Scientist: The target is a bacterial PqqD family protein, with this sequence: MEFKRHVKWRTEKFGAVIFETLKEKLFITNDIGADILKGIGEGKAADEIVRELAEIYNCDKAVIQKDVNEYIASLTQNGIIAGETE

The starting binder is a nanobody, numbered sequentially along its chain: QVQLQESGGGLVQPGGSLRLSCAASGRTSSYNIMSWFRQAPGKEREFVAVAFRDDDEPFYADSVQGRFTVSRDDAKNTVYLQMNSLKPEDTAVYYCAIIIPLFSSKDYYYWGQGTQVTVSS

Predicted starting complex, target first:
Amino acid sequence: MEFKRHVKWRTEKFGAVIFETLKEKLFITNDIGADILKGIGEGKAADEIVRELAEIYNCDKAVIQKDVNEYIASLTQNGIIAGETE
Amino acid sequence: QVQLQESGGGLVQPGGSLRLSCAASGRTSSYNIMSWFRQAPGKEREFVAVAFRDDDEPFYADSVQGRFTVSRDDAKNTVYLQMNSLKPEDTAVYYCAIIIPLFSSKDYYYWGQGTQVTVSS
Repeated sequence: MEFKRHVKWRTEKFGAVIFETLKEKLFITNDIGADILKGIGEGKAADEIVRELAEIYNCDKAVIQKDVNEYIASLTQNGIIAGETE
Repeated sequence: QVQLQESGGGLVQPGGSLRLSCAASGRTSSYNIMSWFRQAPGKEREFVAVAFRDDDEPFYADSVQGRFTVSRDDAKNTVYLQMNSLKPEDTAVYYCAIIIPLFSSKDYYYWGQGTQVTVSS
């Protein structure tokens, strides 16, 4: 997974902001979403991101797995990352 | 609850300038993300500009980059939009919004009522 070229993003104190420059769409997220975006920017796979978040937040992997997969799917559908279609 | 009130709209000739203001009032005393959107007749509401606290870099729609400047007064919870070099294509109702960052659900927006900007010869 990787960010598409027409995407600008950065972390903020509240979480993160994403600006998709072709459609000019703004996407805002909190600290959890920001951690997912950082993992994507570091070239991590979804499974690795889930494992890391489960440890950071001391919670059930199954819960985090669902939330991470849904957010990644949303990012893909909105043209933010090069998406998994398989 | 939060209420947003835009002001400063009006009729202006092409090449002219306007300054919009939007004051937030209500339960909370600070917001990290204040923004402007606009909607022309028959079109969808579109992004114009967003301002962040602490002088973090704003984002602009490409169509207004270099002509519009968003700024804010955090003590007053007020966002401004300085619109220069106005074009007929800028004619729209301009909406102020506060965006609440969420992780896994829809972003939550507080919207103002809008102020009309008309750019016409």

How does it sit?

Colleague: The structures and binding outcomes here are all computational predictions, not experimental measurements. The binder covers the target's strands and reaches its helices. Binder Asn32, Ile33, Phe52 and Pro101 surround target Phe14, while binder Phe59 lies across target Lys8, Arg10, Val17 and Phe19. In CDR3, Phe103 rests against helical target residues, including Ile32, Ile36 and Tyr71.

Scientist: What do Val50Trp and Phe52Tyr do in CDR2?

Colleague: The calculation strongly disfavors them. Originally Val50 touches target Leu26, and Phe52 meets target Phe14 and Val17. The enlarged side chains may crowd this nonpolar patch, but the variant has no reliable placement to inspect.

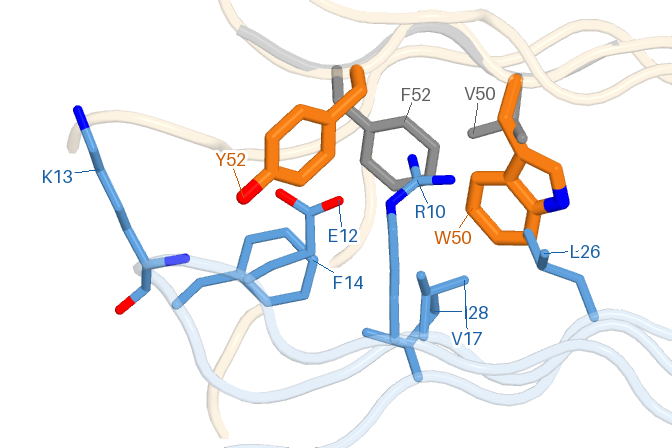
Val50Trp and Phe52Tyr overlaid on the earlier pose near target Phe14, Val17 and Leu26, with old side chains gray, new ones orange and target residues blue. Each close-up shows one of several predicted models, with close polar atoms joined by dashes; only those that persist from model to model count as bonds in the text.

Scientist: And Pro101Tyr in CDR3?

Colleague: It is a much poorer predicted binder. Proline fits against target Phe14, Ile28 and Thr29 while restraining the loop. Tyrosine adds bulk and releases that restraint; either could matter, but its position is uncertain.

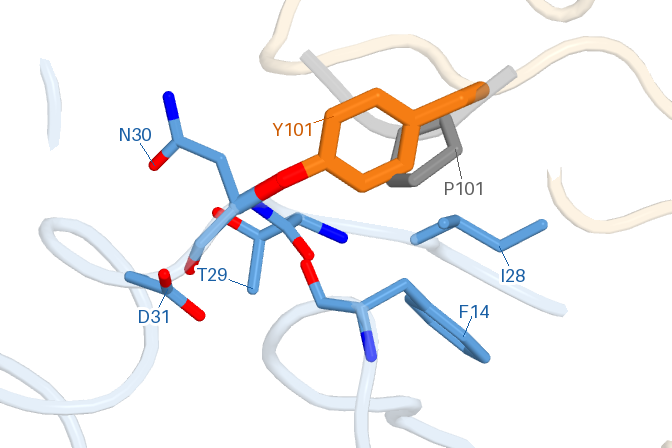
Pro101Tyr beside target Phe14, Ile28 and Thr29.

Scientist: How about Ile33Met in CDR1 with Phe52His?

Colleague: That pair is heavily disfavored too. Both original residues touch target Phe14, which a flexible methionine and a more polar ring may cover less well. Without a dependable model of the complex, that remains a guess.

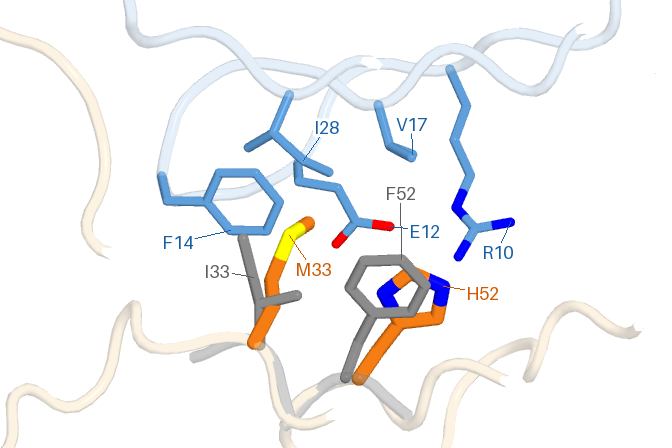
Ile33Met and Phe52His overlaid on the earlier pose near target Phe14, Val17 and Ile28.

Scientist: What about Ser29Pro in CDR1?

Colleague: The calculation disfavors it. Neither residue makes a lasting target contact, so the effect is probably indirect, through loop shape. Binder Tyr31 replaces Asn32 against target Phe14, and binder Phe59 loses target Arg10.

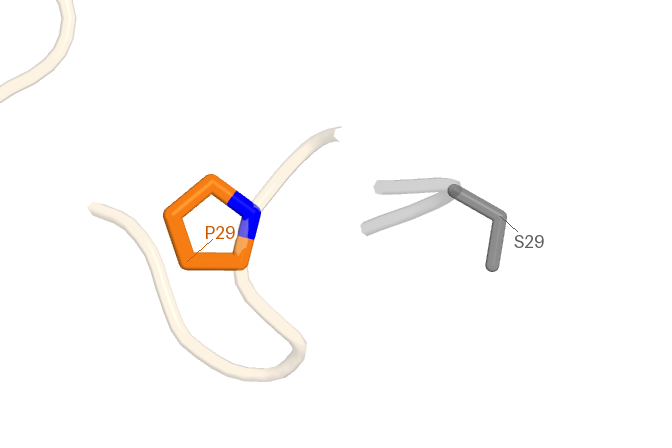
Ser29Pro, with the old binder overlaid on the new pose and no target residue close enough to draw.

Scientist: Val50Leu with Phe52Lys?

Colleague: This gives a far poorer predicted binder, with no trustworthy arrangement on the target. Leucine stays hydrophobic beside target Leu26, but lysine would bring a charge to target Phe14 and Val17. That could be costly, though the substitutions aren't separated.

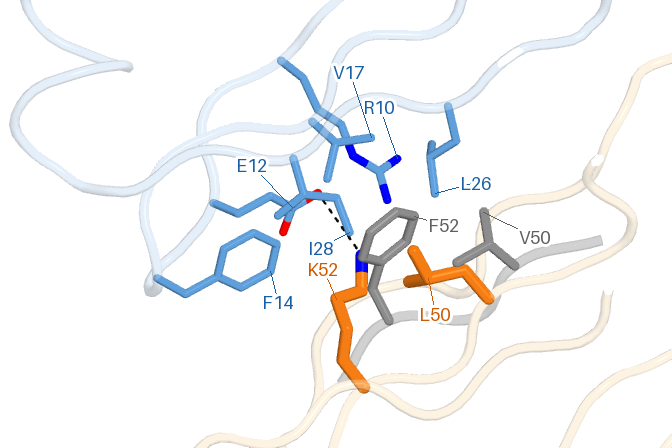
Val50Leu and Phe52Lys near target Phe14, Val17 and Leu26.

Scientist: What happens with Ile100Val and Ser104Pro in CDR3?

Colleague: The calculation favors this variant, and it becomes the current lead. Position 100 has no persistent target contact either way. Nor does Ser104, but Pro104 settles against target Asp67, Glu70 and Tyr71, and binder Ser105 gains a hydrogen bond to that Glu70. Proline may both stiffen the loop and add contact surface, although Val100 could contribute.

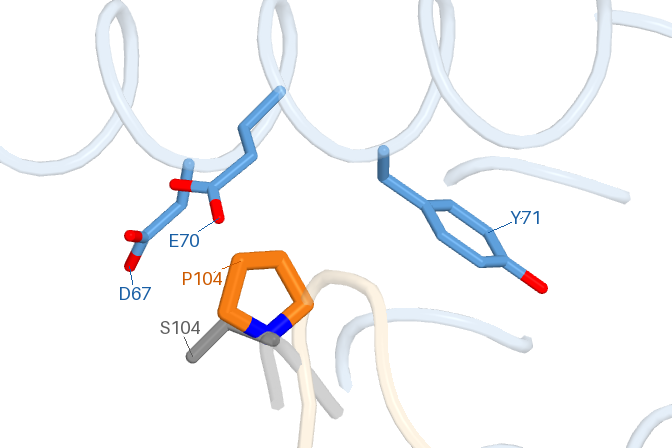
Ser104Pro beside target Asp67, Glu70 and Tyr71.

Scientist: On that lead, Ile33Met with Phe52Trp?

Colleague: They are strongly disfavored. The existing side chains cover target Phe14, Val17 and Ile28, and longer or bulkier ones may not fit there. The placement is too uncertain to confirm it.

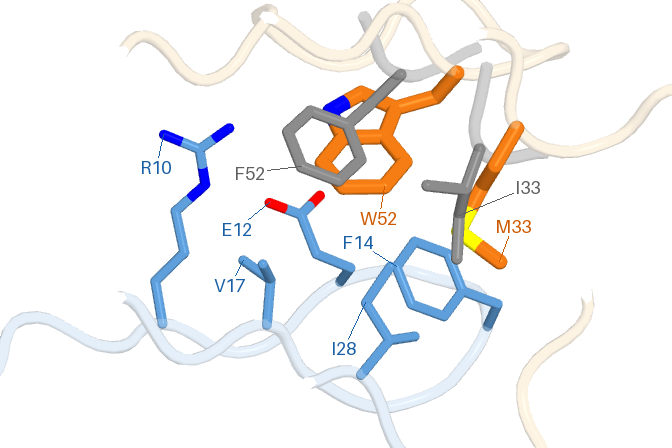
Ile33Met and Phe52Trp near target Phe14, Val17 and Ile28.

Scientist: And Asp56Ser in CDR2 with Phe103Ser in CDR3?

Colleague: The result is a better predicted binder and becomes the current lead. Asp56 sits near target Glu12, negative against negative, whereas serine hydrogen-bonds to it. Ser103 gives up phenylalanine's extensive helix packing and only grazes target Thr29 and Asn30. Meanwhile, binder Pro104 gains a backbone hydrogen bond to target Thr29, though it and binder Ser105 lose target Glu70. Charge relief, a reseated loop or both could explain the gain.

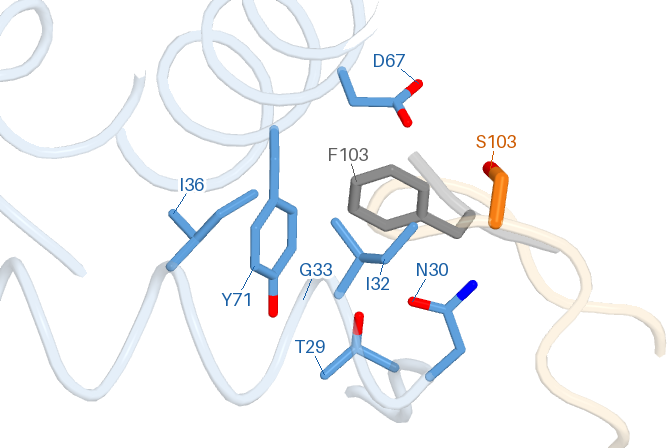
Phe103Ser near target Thr29, Asn30, Ile32, Ile36 and Tyr71.

Scientist: What of Phe59Tyr in CDR2 with Leu102Gly in CDR3?

Colleague: Here the calculation is strongly unfavorable. Of the target residues under Phe59, tyrosine keeps Phe19 but loses Lys8, Arg10 and Val17. Gly102 makes a backbone hydrogen bond to target Asn30, which leucine only brushes. The added hydroxyl may displace the ring, or glycine may loosen the loop.

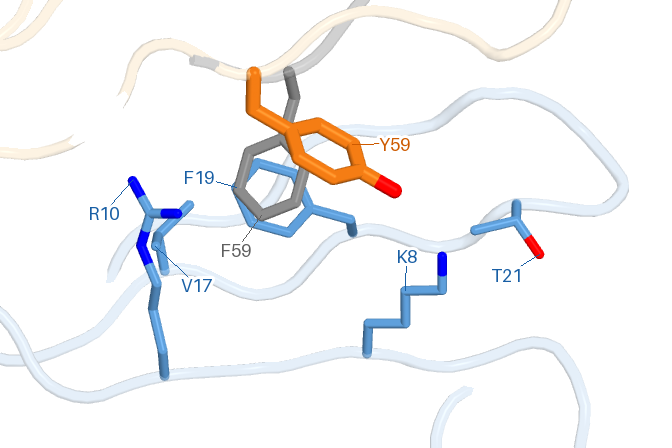
Phe59Tyr near target Lys8, Arg10, Val17 and Phe19.

Scientist: Ile33Ala with Ser105Thr in CDR3?

Colleague: Predicted binding is about unchanged, so the current lead stays. Alanine loses target Phe14 and scarcely reaches target Ile28. Thr105 trades packing on target Tyr71 for a hydrogen bond to its backbone, and binder Asp107 bonds to the backbone of target Ile28. Gains and losses may cancel.

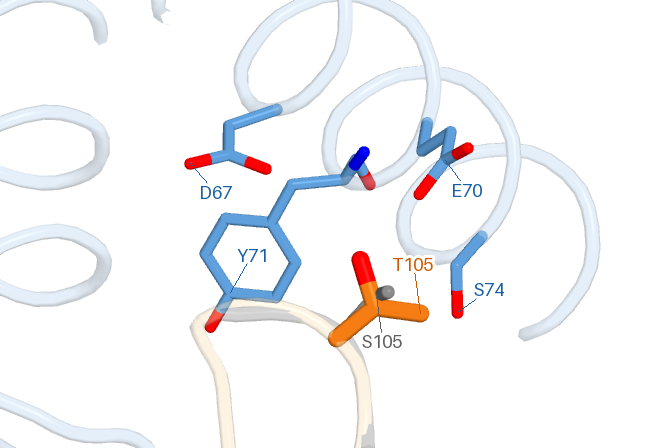
Ser105Thr near target Glu70, Tyr71 and Ser74.

Scientist: What about Glu57Asp in CDR2 with Ile99Tyr in CDR3?

Colleague: They make a much poorer predicted binder. Asp57 retains the backbone hydrogen bond to target Arg10. Tyr99 still lies against target Ile28 and adds a hydrogen bond to its backbone. Binder Phe59 loses target Lys8, but the contacts hardly explain so large a drop.

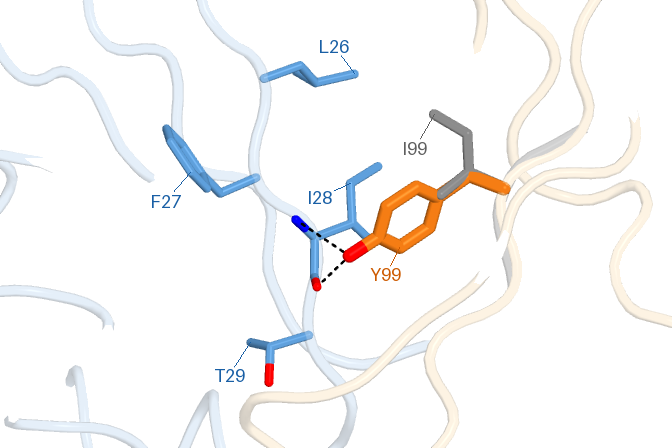
Ile99Tyr near target Leu26, Phe27 and Ile28.

Scientist: And Phe52Ile with Ser56Tyr?

Colleague: This variant is disfavored. Ile52 keeps target Phe14 and Val17 and also reaches target Glu12, but Tyr56 loses serine's hydrogen bond to that glutamate. Binder Asp55 gains a salt bridge with target Arg10 while approaching the like-charged Glu12. Losing either the ring or the serine bond could be responsible.

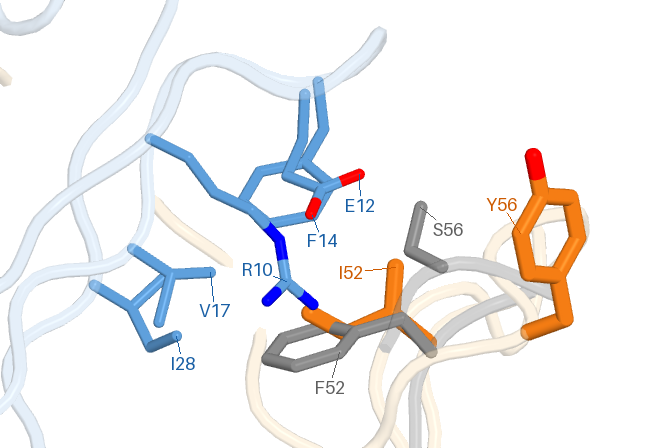
Phe52Ile and Ser56Tyr near target Arg10, Glu12, Phe14 and Val17.

Scientist: How does Ile33Val fare alone?

Colleague: It is a better predicted binder and becomes the current lead. Valine, one carbon smaller, still reaches target Phe14 and Ile28. Binder Asp107 now leans on that Ile28 and hydrogen-bonds to its backbone, a bond also seen in the alanine variant. Trimming position 33 may let CDR3 settle closer, with valine preserving packing that alanine loses.

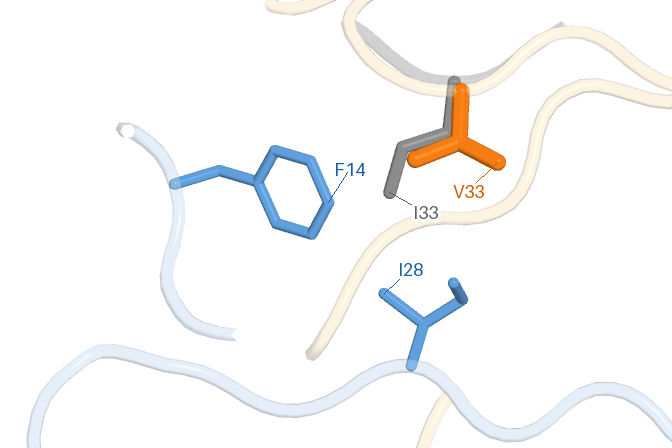
Ile33Val beside target Phe14 and Ile28.

Scientist: Now Phe52Ile with Ser103Met?

Colleague: The calculation disfavors the combination. Ile52 again holds target Phe14 and Val17 and adds Glu12, while Met103, like serine, only skims target Thr29 and Asn30. Both isoleucine variants fall behind, suggesting that phenylalanine's flat ring fits position 52 better, though neither isolates it.

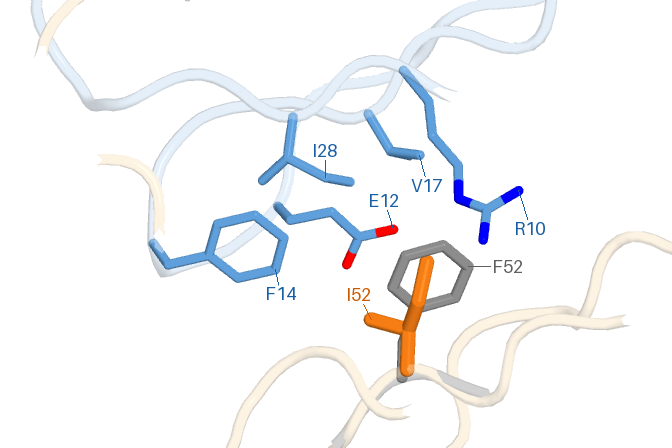
Phe52Ile near target Glu12, Phe14 and Val17.

Scientist: And Phe52Trp by itself?

Colleague: It is a far poorer predicted binder. Tryptophan keeps target Phe14 and Val17 and extends to Ile28. However, binder Asp54 loses its salt bridge with target Lys13 and ends up near the negatively charged target Glu12, and binder Phe59 loses target Lys8. The larger ring seems to push CDR2 out of place.

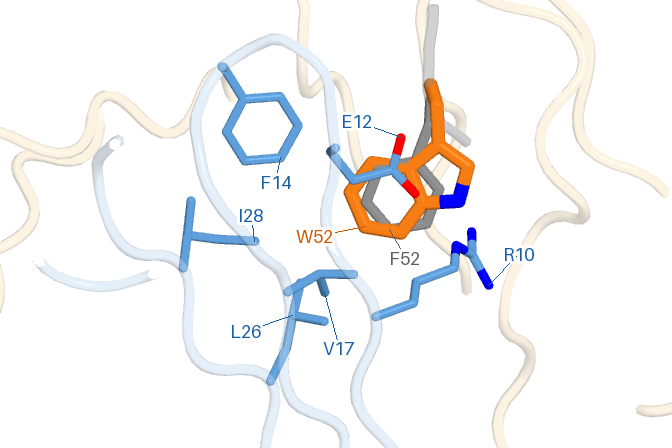
Phe52Trp near target Glu12, Phe14, Val17 and Ile28.

Scientist: What about Asn32Asp in CDR1 with Pro104Leu?

Colleague: That pair is disfavored. Asp32 still touches target Phe14, now placing a charge beside the ring. Leu104 keeps the bond to target Thr29 and most of proline's packing, exchanging target Asn30 for Ile36. The new charge or the lost rigidity may be the cost.

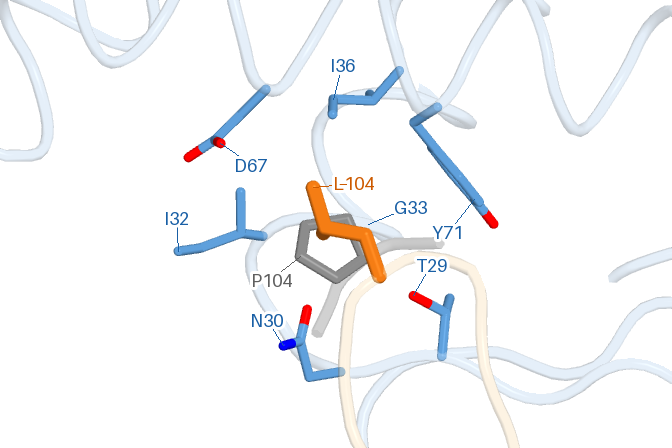
Pro104Leu near target Thr29, Asn30, Ile32, Ile36 and Tyr71.

Scientist: Phe52Leu with Pro104Gly?

Colleague: Together they give a much poorer predicted binder. Leu52 keeps target Val17 but loses Phe14. Glycine retains none of proline's steady contacts with target Thr29, Asn30, Ile32, Asp67 and Tyr71, and binder Ser105 leaves that tyrosine too. Two anchors appear to weaken at once.

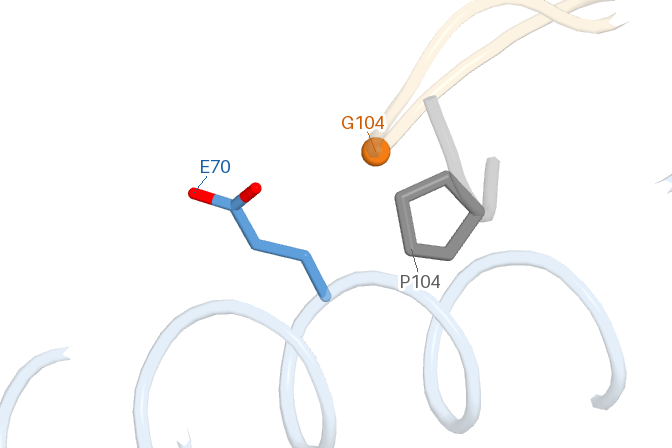
Pro104Gly near target Glu70, with the old binder overlaid on the new pose.

Scientist: How does Pro101Tyr do on the current lead?

Colleague: The calculation strongly disfavors it here as well. Tyrosine keeps target Ile28, Thr29 and Asn30, and adds packing on target Phe14 and a hydrogen bond to its backbone. Yet binder Asp107 loses its bond to target Ile28, and binder Phe59 loses target Lys8. Proline's compact shape probably matters more than the extra contacts.

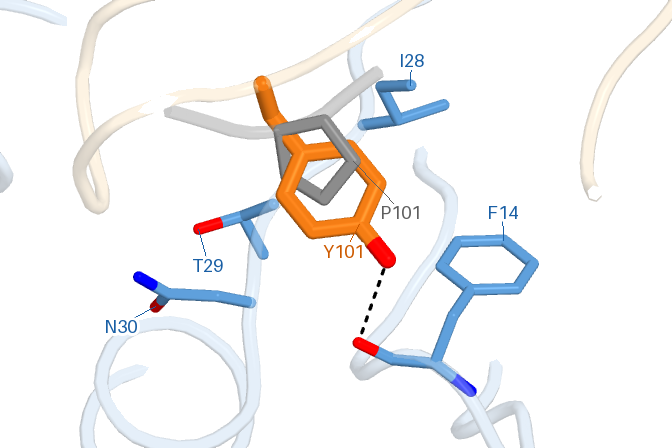
Pro101Tyr near target Phe14, Ile28, Thr29 and Asn30.

Scientist: And Ile99Tyr with Ser105His?

Colleague: These are also heavily disfavored. Tyr99 again adds a hydrogen bond to the backbone of target Ile28, and His105 extends serine's contact with target Tyr71 to Glu70. But binder Pro101 loses its packing on Ile28, and Asp107 its bond there. Tyr99 appears in two large setbacks, so it may crowd this spot, though it always has a partner substitution.

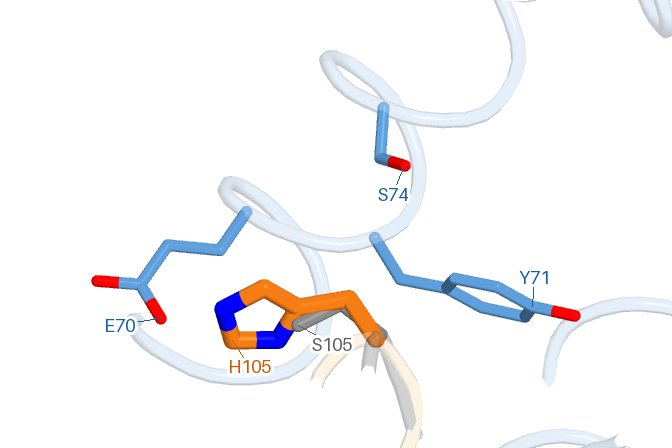
Ser105His near target Glu70, Tyr71 and Ser74.

Scientist: Which design comes out best overall?

Colleague: The one carrying Ile33Val, Asp56Ser, Ile100Val, Phe103Ser and Ser104Pro. It is a far better predicted binder than the start, with a confidently modeled interface. Its sequence is: QVQLQESGGGLVQPGGSLRLSCAASGRTSSYNVMSWFRQAPGKEREFVAVAFRDDSEPFYADSVQGRFTVSRDDAKNTVYLQMNSLKPEDTAVYYCAIIVPLSPSKDYYYWGQGTQVTVSS

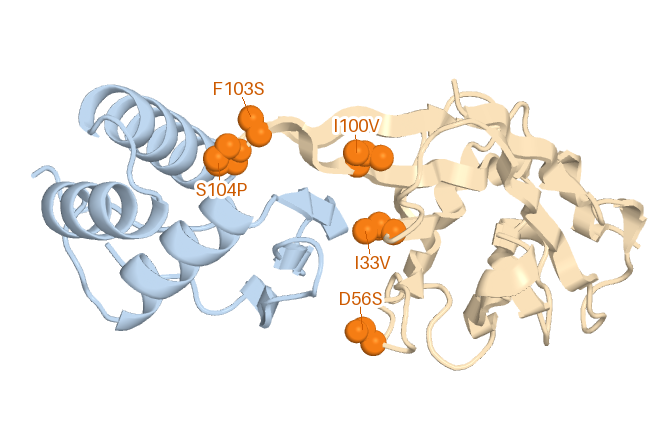
The final complex, with the target pale blue, the binder pale orange and side chains that differ from the start as orange spheres.

Scientist: So what does this target want from a binder?

Colleague: The predictions favor closely fitted nonpolar side chains over the target's strands and Phe14 loop. On the binder, that means valine at 33, phenylalanine at 52 and proline at 101, with Val50, Phe59 and Ile99 retained around them. At the polar edge, they favor a design with Asp54 paired to target Lys13 and a small, neutral Ser56 beside target Glu12. In CDR3, they favor Ser103 followed by Pro104, which packs against the target's helices at Ile32, Asp67 and Tyr71, while binder Asp107 bonds to the backbone of target Ile28.

They argue most directly against tryptophan at 52, tyrosine at 101 and proline at 29. From paired substitutions, they also caution against other replacements at 52, tyrosine at 59 or 99, and glycine in place of Pro104. Extra bulk that adds a local contact often comes with lost contacts elsewhere and poorer predicted binding.